Scientist: What surface does the binder cover?

Colleague: A stretch of strands and flanking loops on a bacterial DUF985 domain-containing protein, mixing hydrophobic side chains with small polar ones. The structures and binding effects we discuss are predictions, not measurements.

Scientist: The target sequence is MTKLGLGLSGDLGAQEIVRMLDLQPHPEGGWYRQTFQDAPGPDGRAASTCIYYLLEAEQMSAWHRVDAVETWHYYAGAPISLTLSPPDGKGASAYVLGPDLRAGCRPQVIVPTLWWQTAVSLGAWTLVGCTVAPGFRFEGFEMAPPDWTPSTG

The starting binder, an 80-residue minibinder, is MKKHTAKERKKFIKFSKRLIKQAAFLVEQNPDDPEDKEQVKFLLQLYLKAMARAAEKYGGHDEFDEFLEEFYKIMAKAFQ

Predicted complex (target, then binder):
Amino acid sequence: MTKLGLGLSGDLGAQEIVRMLDLQPHPEGGWYRQTFQDAPGPDGRAASTCIYYLLEAEQMSAWHRVDAVETWHYYAGAPISLTLSPPDGKGASAYVLGPDLRAGCRPQVIVPTLWWQTAVSLGAWTLVGCTVAPGFRFEGFEMAPPDWTPSTG
Amino acid sequence: MKKHTAKERKKFIKFSKRLIKQAAFLVEQNPDDPEDKEQVKFLLQLYLKAMARAAEKYGGHDEFDEFLEEFYKIMAKAFQ
């Protein structure tokens, strides 16, 4: 059937993953593909959406926000550093998304609605899932201006 | 095996500069909450390990020494 890949995820190249999962560039940076779009609610917006998201060493998830709760789920690769800032852009909190629980990493991080977020992989690549509820729409997606960063809080 | 391309060195430099910039930003936040301070210290240690691994994988040992010197100055501010 398929080759057992346990312990070989570090041998996968990022471009191989892009081809295997049919990923496309994301406006925020990195690669993605939507894997699920839930049924619409009464207002016509999907109840939830899910994507694969891949971030390589030379990429970043540029500062952006969405008008819904987003949850990051670690799947494979290096850990990823996720930094959040409140809607007013004052202060920041940083998290490490990854599997090493003893080191203080967590495999899940929740981004509250309209909080600013940015991410960088701490190795060659990181593969995650992102769920958004209510479902992602580009109307509710906002990139920060170039070179924008939160103010010290 | 020991040789690294110019493209690999550029990847290391870009990656390391991004981590250094983010590290400086996190330290400048200078949070009052002790748990937030410890989280910054934890992240800085992981960033350092990530740069060391990148230097090994992509080449750039000379650049790594320069980045390490800069990064330790940032860490010193966080651990004061």
């Amino acid at each position: 059937m398929t080759k057992l890949g346990l312990g070989l995820s570090g041998d996968l190249g990022a471009q191989e993953i892009v081809r295997m999962l049919d990923l496309q560039p994301h406006p925020e940076g990195g690669w993605y593909r939507q894997t699920f779009q839930d049924a619409p609610g009464p207002d016509g917006r999907a109840a939830s959406t899910c994507i694969y998201y891949l971030l390589e060493a030379e990429q970043m998830s540029a500062w952006h926000r969405v008008d819904a709760v987003e949850t990051w789920h670690y799947y494979a690769g290096a850990p990823i550093s996720l930094t959040l800032s409140p809607p007013d852009g004052k202060g920041a909190s940083a998290y490490v998304l990854g599997p090493d629980l003893r080191a203080g990493c967590r495999p899940q991080v929740i981004v509250p609605t309209l909080w600013w977020q940015t991410a960088v992989s701490l190795g060659a690549w990181t593969l995650v899932g992102c769920t958004v509820a209510p479902g992602f729409r580009f109307e509710g997606f906002e990139m920060a201006p170039p070179d924008w960063t939160p103010s010290t809080g | 095996m020991k040789k690294h391309t110019a493209k690999e060195r550029k990847k290391f430099i870009k990656f390391s500069k991004r981590l250094i910039k983010q590290a400086a930003f996190l330290v400048e936040q200078n949070p009052d909450d002790p748990e937030d301070k410890e989280q910054v210290k934890f992240l800085l240690q992981l960033y350092l390990k990530a740069m060391a691994r990148a230097a090994e994988k992509y080449g750039g040992h000379d650049e790594f020494d320069e980045f390490l010197e800069e990064f330790y100055k940032i860490m010193a501010k966080a651990f004061q």

How do they meet?

Colleague: The binder's first helix runs from target Glu58 past Met60 and Thr83 to Ala92. Its second covers target Ser81, Val96 and Leu122. Each candidate mutates the parent sequence, meaning the best binder so far.

Scientist: I'm curious whether L19W, Q22L and Q29E leave the target bound more firmly than the parent sequence does.

Colleague: No, less firmly, by prediction, and with no reliable pose. In the parent, these first-helix positions graze target Val120 and Leu122, hydrogen-bond to Thr83, and hydrogen-bond to Ala92's backbone, respectively. No single mutation can be blamed.

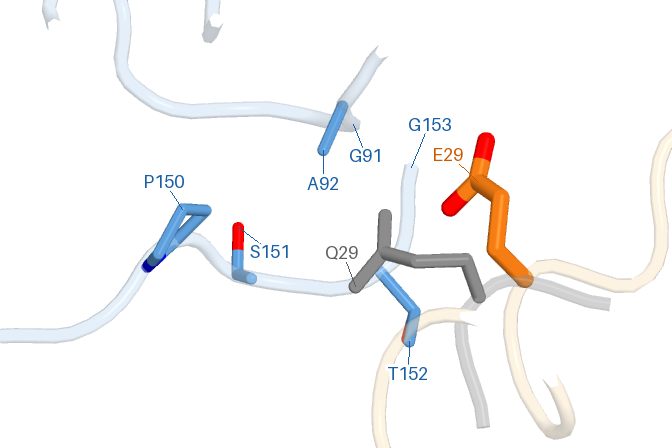
Q29E near target Gly91, Ala92 and Pro150 to Gly153, with the old side chain gray, the new orange and the target's residues blue. These views use one predicted model apiece and draw its polar contacts as dashes; only those that persist from model to model count as bonds in the text.

Scientist: How would you describe the impact of K14R on binding?

Colleague: Negative, the prediction says. Binder Lys14 lies against target Glu58 and hydrogen-bonds to its backbone. Arginine keeps the charge, so shape may matter, but its pose is too uncertain to tell.

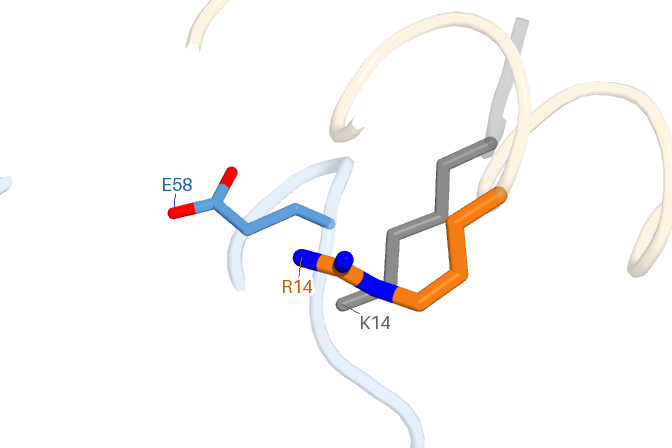
K14R beside target Glu58.

Scientist: Characterise the effect of Q22E, Q29L, L43F and Y47I.

Colleague: Very unfavourable: predicted binding suffers badly, and no dependable pose emerges. Binder Gln22, Gln29 and Tyr47 all make hydrogen bonds in the parent, while Leu43 rests on target Ala94 and Val96, so much is disturbed at once.

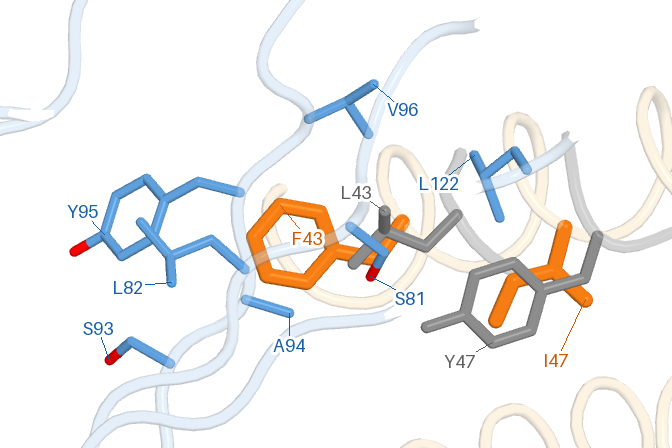
L43F and Y47I, laid onto the parent's pose, near target Ser81, Ala94, Val96 and Leu122.

Scientist: Does Y47F help or hurt?

Colleague: It helps, in the model. This second-helix ring loses its hydrogen bond to target Ser81 but still lies against Ser81 and Leu122. Perhaps the hydroxyl's bond doesn't repay the cost of shedding water. Y47F joins the parent sequence.

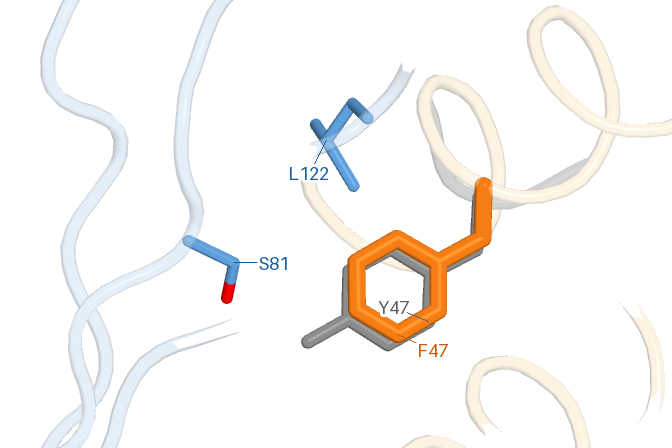
Y47F against target Ser81 and Leu122.

Scientist: Is the candidate with Q22L, F25V, G60L and F64Y going to bind worse?

Colleague: No, it is expected to bind better, and all four carry forward. Binder Leu22 trades a hydrogen bond to target Thr83 for packing against Met60, Thr83 and Thr118. The smaller Val25 keeps target Thr149 and Pro150 but leaves Trp63 and Ala92. The pose shifts, bringing binder Phe15 and Leu19 onto target Val120. The other two mutations make no lasting contact. A closer hydrophobic fit is plausible, though no mutation is isolated.

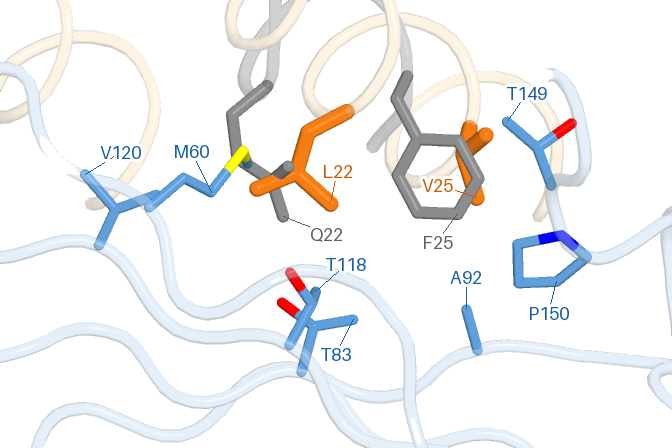
F25V and Q22L among target Met60, Thr83, Thr118, Thr149 and Pro150.

Scientist: Do K11L, L22I, Q29N and L46R leave the target bound more firmly?

Colleague: No, far less firmly, as modelled. Binder Leu11 only brushes target Glu58, Ile22 keeps just Thr83, and the shorter Asn29 loses backbone hydrogen bonds to Ala92 and Ser151. Arg46 also sets a charge against target Leu122, which may be costly.

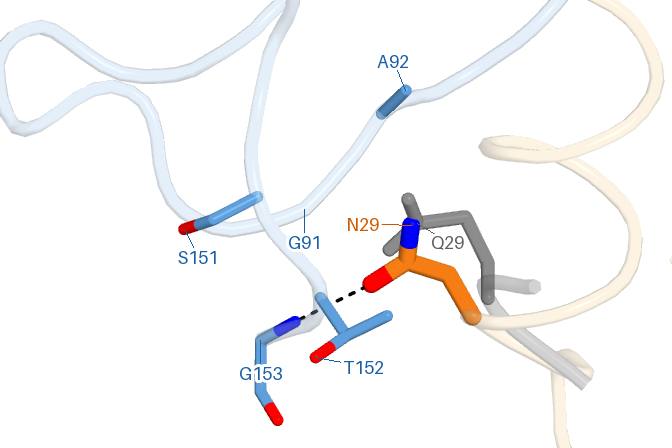
Q29N near target Gly91, Ala92, Ser151 and Gly153.

Scientist: What is the impact of V25A, L26N, L43A and A54Q?

Colleague: Strongly negative, by prediction, with no trustworthy pose. The first three shrink or make polar the side chains covering target Pro150, Ala94 and Ser81, so lost hydrophobic contact is a reasonable guess. The fourth alters a contact with target Glu58.

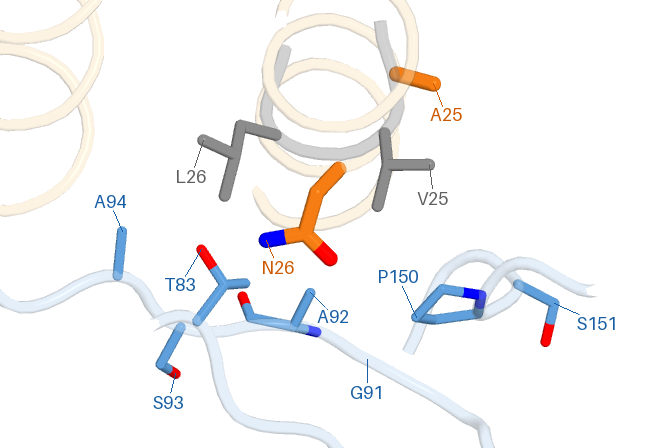
L26N and V25A, laid onto the parent's pose, near target Ala94 and Pro150.

Scientist: Characterise the effect of L26K.

Colleague: Very unfavourable: computed binding drops sharply. Binder Leu26, on the first helix, sits on target Ala94, whose methyl group offers nothing to a charge. That probably explains it, although the lysine candidate has no reliable pose.

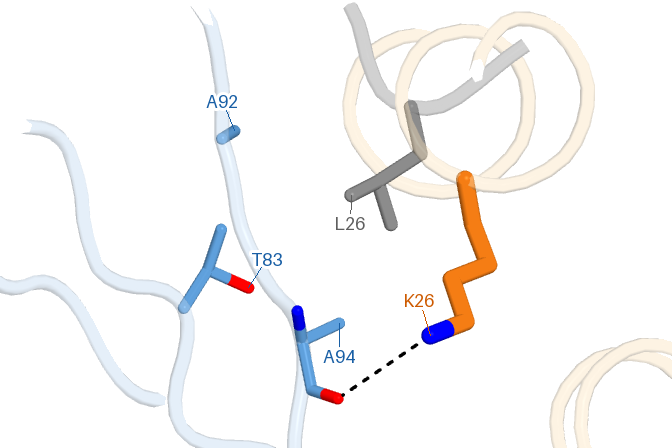
L26K near target Thr83, Ala92 and Ala94.

Scientist: Do R18M, L43M and A50V help or hurt?

Colleague: They hurt, the model suggests. Binder Met18 still touches target Met60, Val50 still touches Leu122, and Met43 reaches beyond Ser81 to Ala94, Tyr95 and Val96. The added contacts don't explain the decline.

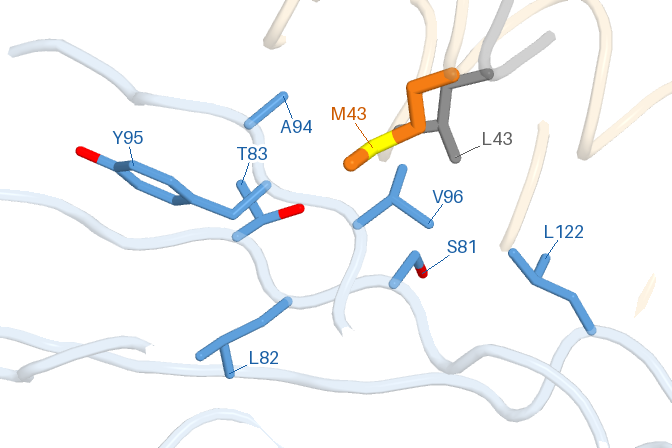
L43M near target Ser81, Ala94, Tyr95 and Val96.

Scientist: Will the candidate with R18V, Q39E, R53I and A54H bind worse?

Colleague: Yes, worse is the prediction. Binder Val18 keeps target Met60, Glu39 only grazes Ala94, Ile53 loses a faint contact with Leu122, and His54 moves from Glu58 to Ala57 and Gly123. Removing two arginines and adding a glutamate makes the binder more negative, possibly unhelpful near target Glu58.

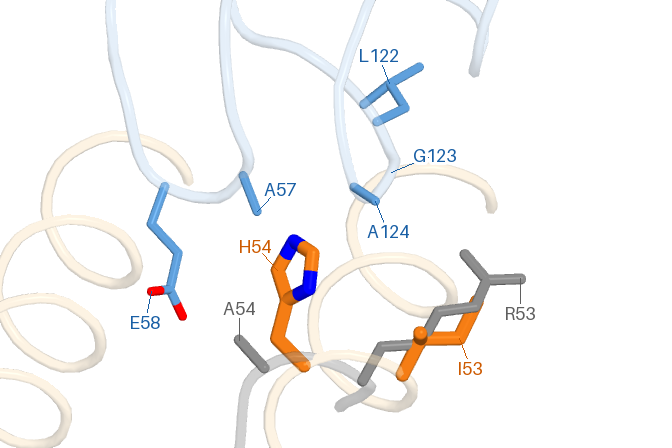
A54H and R53I near target Ala57, Glu58, Leu122 and Gly123.

Scientist: I'm curious whether K21F, L22Y and V25S tighten binding.

Colleague: No, they are predicted to loosen it greatly, leaving the pose uncertain. Phenylalanine cannot replace binder Lys21's hydrogen bond to target Asp147's backbone. Tyrosine may crowd the site by target Thr83, and serine offers Pro150 less hydrophobic surface.

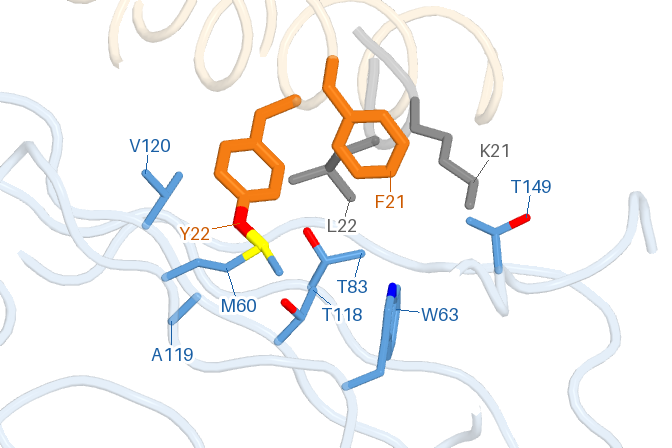
L22Y and K21F near target Met60, Trp63, Thr83 and Thr118.

Scientist: How would you describe the impact of D62K?

Colleague: Negligible, most likely. This third-helix position has no lasting target contact with either charge, which fits the unchanged prediction. The parent sequence stays.

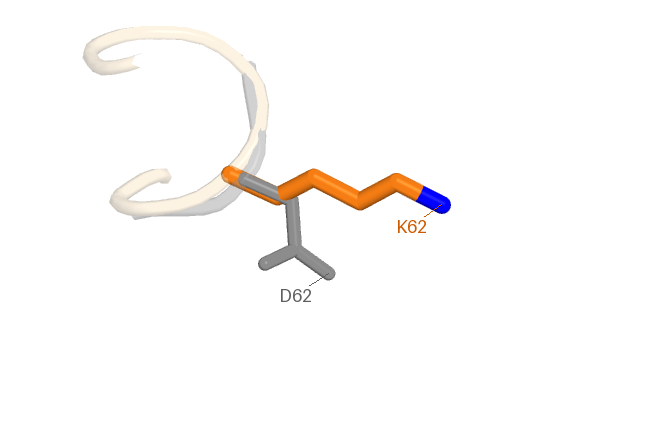
D62K, with no target residue close enough to draw.

Scientist: Characterise the effect of I13L, A54E and Y72E.

Colleague: Favourable: predicted binding improves, and all three enter the parent sequence. Binder Glu54, on the second helix, adds target Ala57 to its contact with Glu58, despite the like charges. Binder Phe12 also gains target Glu58. Leu13 and Glu72 make no steady contact and might act through the binder's fold, so the credit is unassigned.

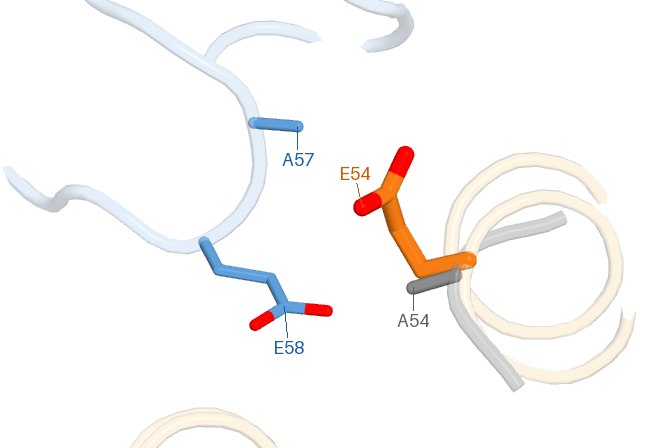
A54E beside target Ala57 and Glu58.

Scientist: Do F15H, F42I, L46I and R53M help or hurt?

Colleague: They hurt badly in the prediction, and no convincing pose remains. Binder Phe15 normally spans target Glu58, Gln59, Met60 and Val120, which a smaller, polar histidine may cover poorly. But the other mutations also alter contacts, with target Ala103, Val96, Leu122 and Ala124.

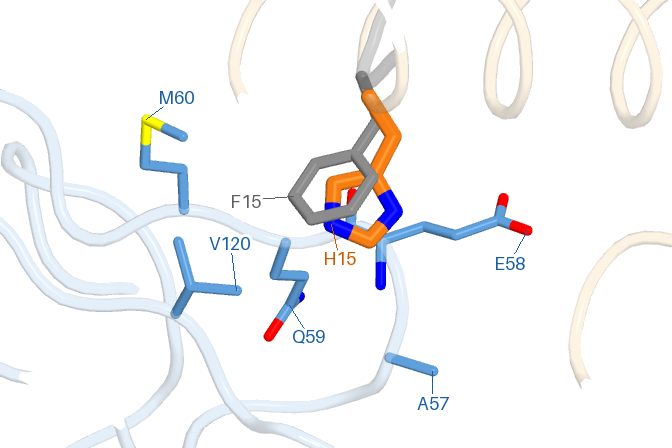
F15H, laid onto the parent's pose, near target Glu58, Gln59, Met60 and Val120.

Scientist: Is the candidate with Q39L, A50I and E54H going to bind worse?

Colleague: Yes, it is expected to, even though binder His54 hydrogen-bonds to target Glu58 and Leu39 settles on Ala94. Binder Phe12 loses target Glu58, and Leu22 loses Thr118. The bulkier Ile50, still on target Leu122, might nudge the helices out of place.

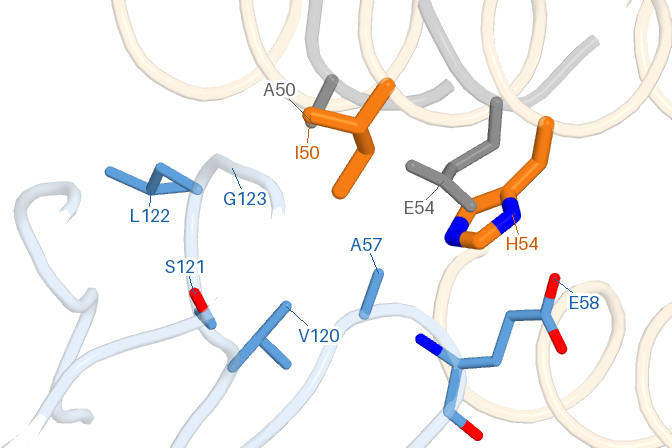
E54H and A50I near target Ala57, Glu58 and Leu122.

Scientist: Do F12A, L19M, Q29S and E54V leave the target bound more firmly?

Colleague: No, less firmly, as computed. Binder Met19 keeps target Val120, but Ala12 loses Glu58, Val54 loses Ala57, and Ser29 hydrogen-bonds to Ala92's backbone without reaching Gly153's. Thinner contact at both ends of the interface may be responsible.

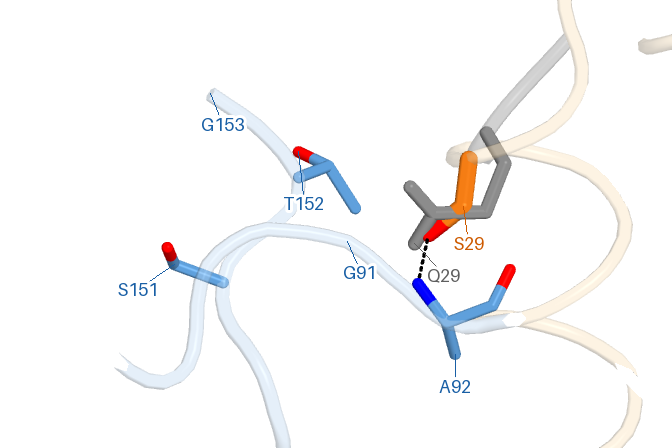
Q29S near target Gly91, Ala92 and Gly153.

Scientist: What is the impact of L22N, L26M, Q29T and F42W?

Colleague: Strongly negative, by prediction. Binder Asn22 swaps packing on target Thr83 and Thr118 for a hydrogen bond to Trp63, and Thr29 loses the bond to Gly153. Met26 keeps target Ala94, and Trp42 spreads over Val96 and Ala103 to Cys105, apparently without compensating.

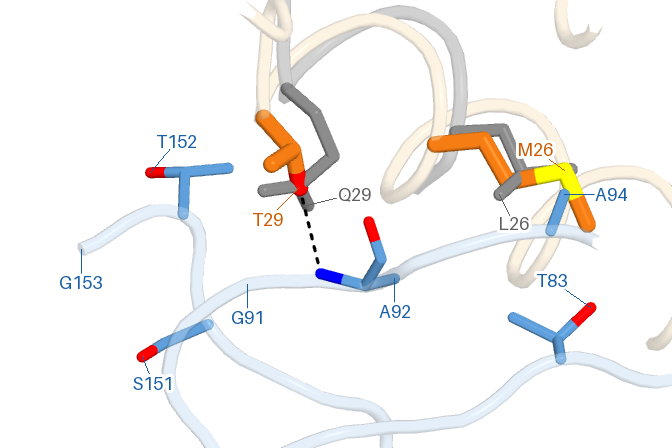
Q29T and L26M near target Gly91, Ala92, Ala94 and Gly153.

Scientist: Characterise the effect of F79Y.

Colleague: Neutral: predicted binding is essentially unaltered, and the parent sequence stays. Neither ring, at the end of the third helix, makes steady contact with the target.

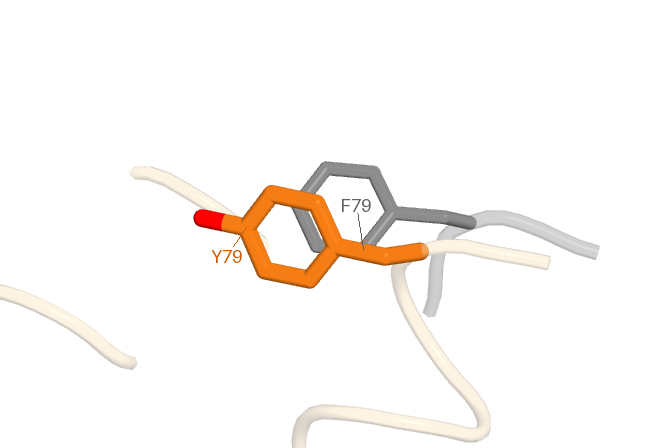
F79Y, with no target residue close enough to draw.

Scientist: Which design is best overall?

Colleague: The one carrying I13L, Q22L, F25V, Y47F, A54E, G60L, F64Y and Y72E. It is predicted to bind far better than the start, with a confidently modelled interface.

Its sequence is MKKHTAKERKKFLKFSKRLIKLAAVLVEQNPDDPEDKEQVKFLLQLFLKAMAREAEKYGLHDEYDEFLEEFEKIMAKAFQ

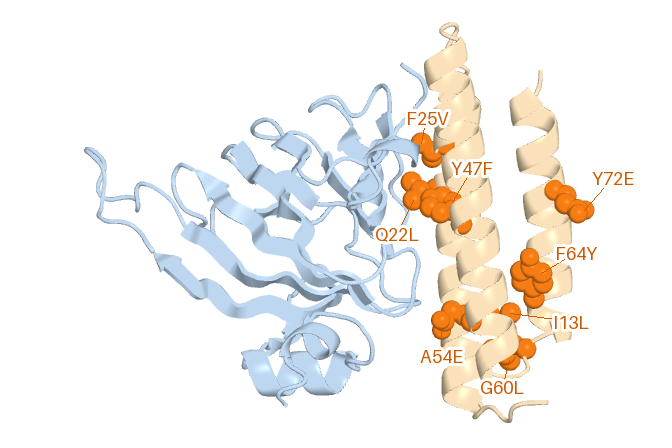
The final complex, target pale blue and binder pale orange, with side chains that differ from the start as orange spheres.

Scientist: So what does this target want from a binder?

Colleague: The predictions favor a hydrophobic face on the first helix: Phe15 over target Met60 and Val120, Leu19 on Val120, Leu22 on Thr83 and Thr118, Val25 on Pro150, and Leu26 on Ala94. On the second helix, binder Leu46, Phe47 and a small Ala50 surround target Leu122. At one edge, binder Gln29 has the length and polarity to reach the backbones of target Ala92 and Gly153. At the other, binder Lys11, Phe12 and Glu54 meet target Glu58.

Single mutations give the clearest guidance: prefer phenylalanine to tyrosine at binder position 47, and avoid lysine at 26 and arginine at 14. More tentatively, since those mutations come in groups, the predictions discourage shortening Gln29, enlarging Ala50, replacing Arg18 or putting polar side chains into the hydrophobic face.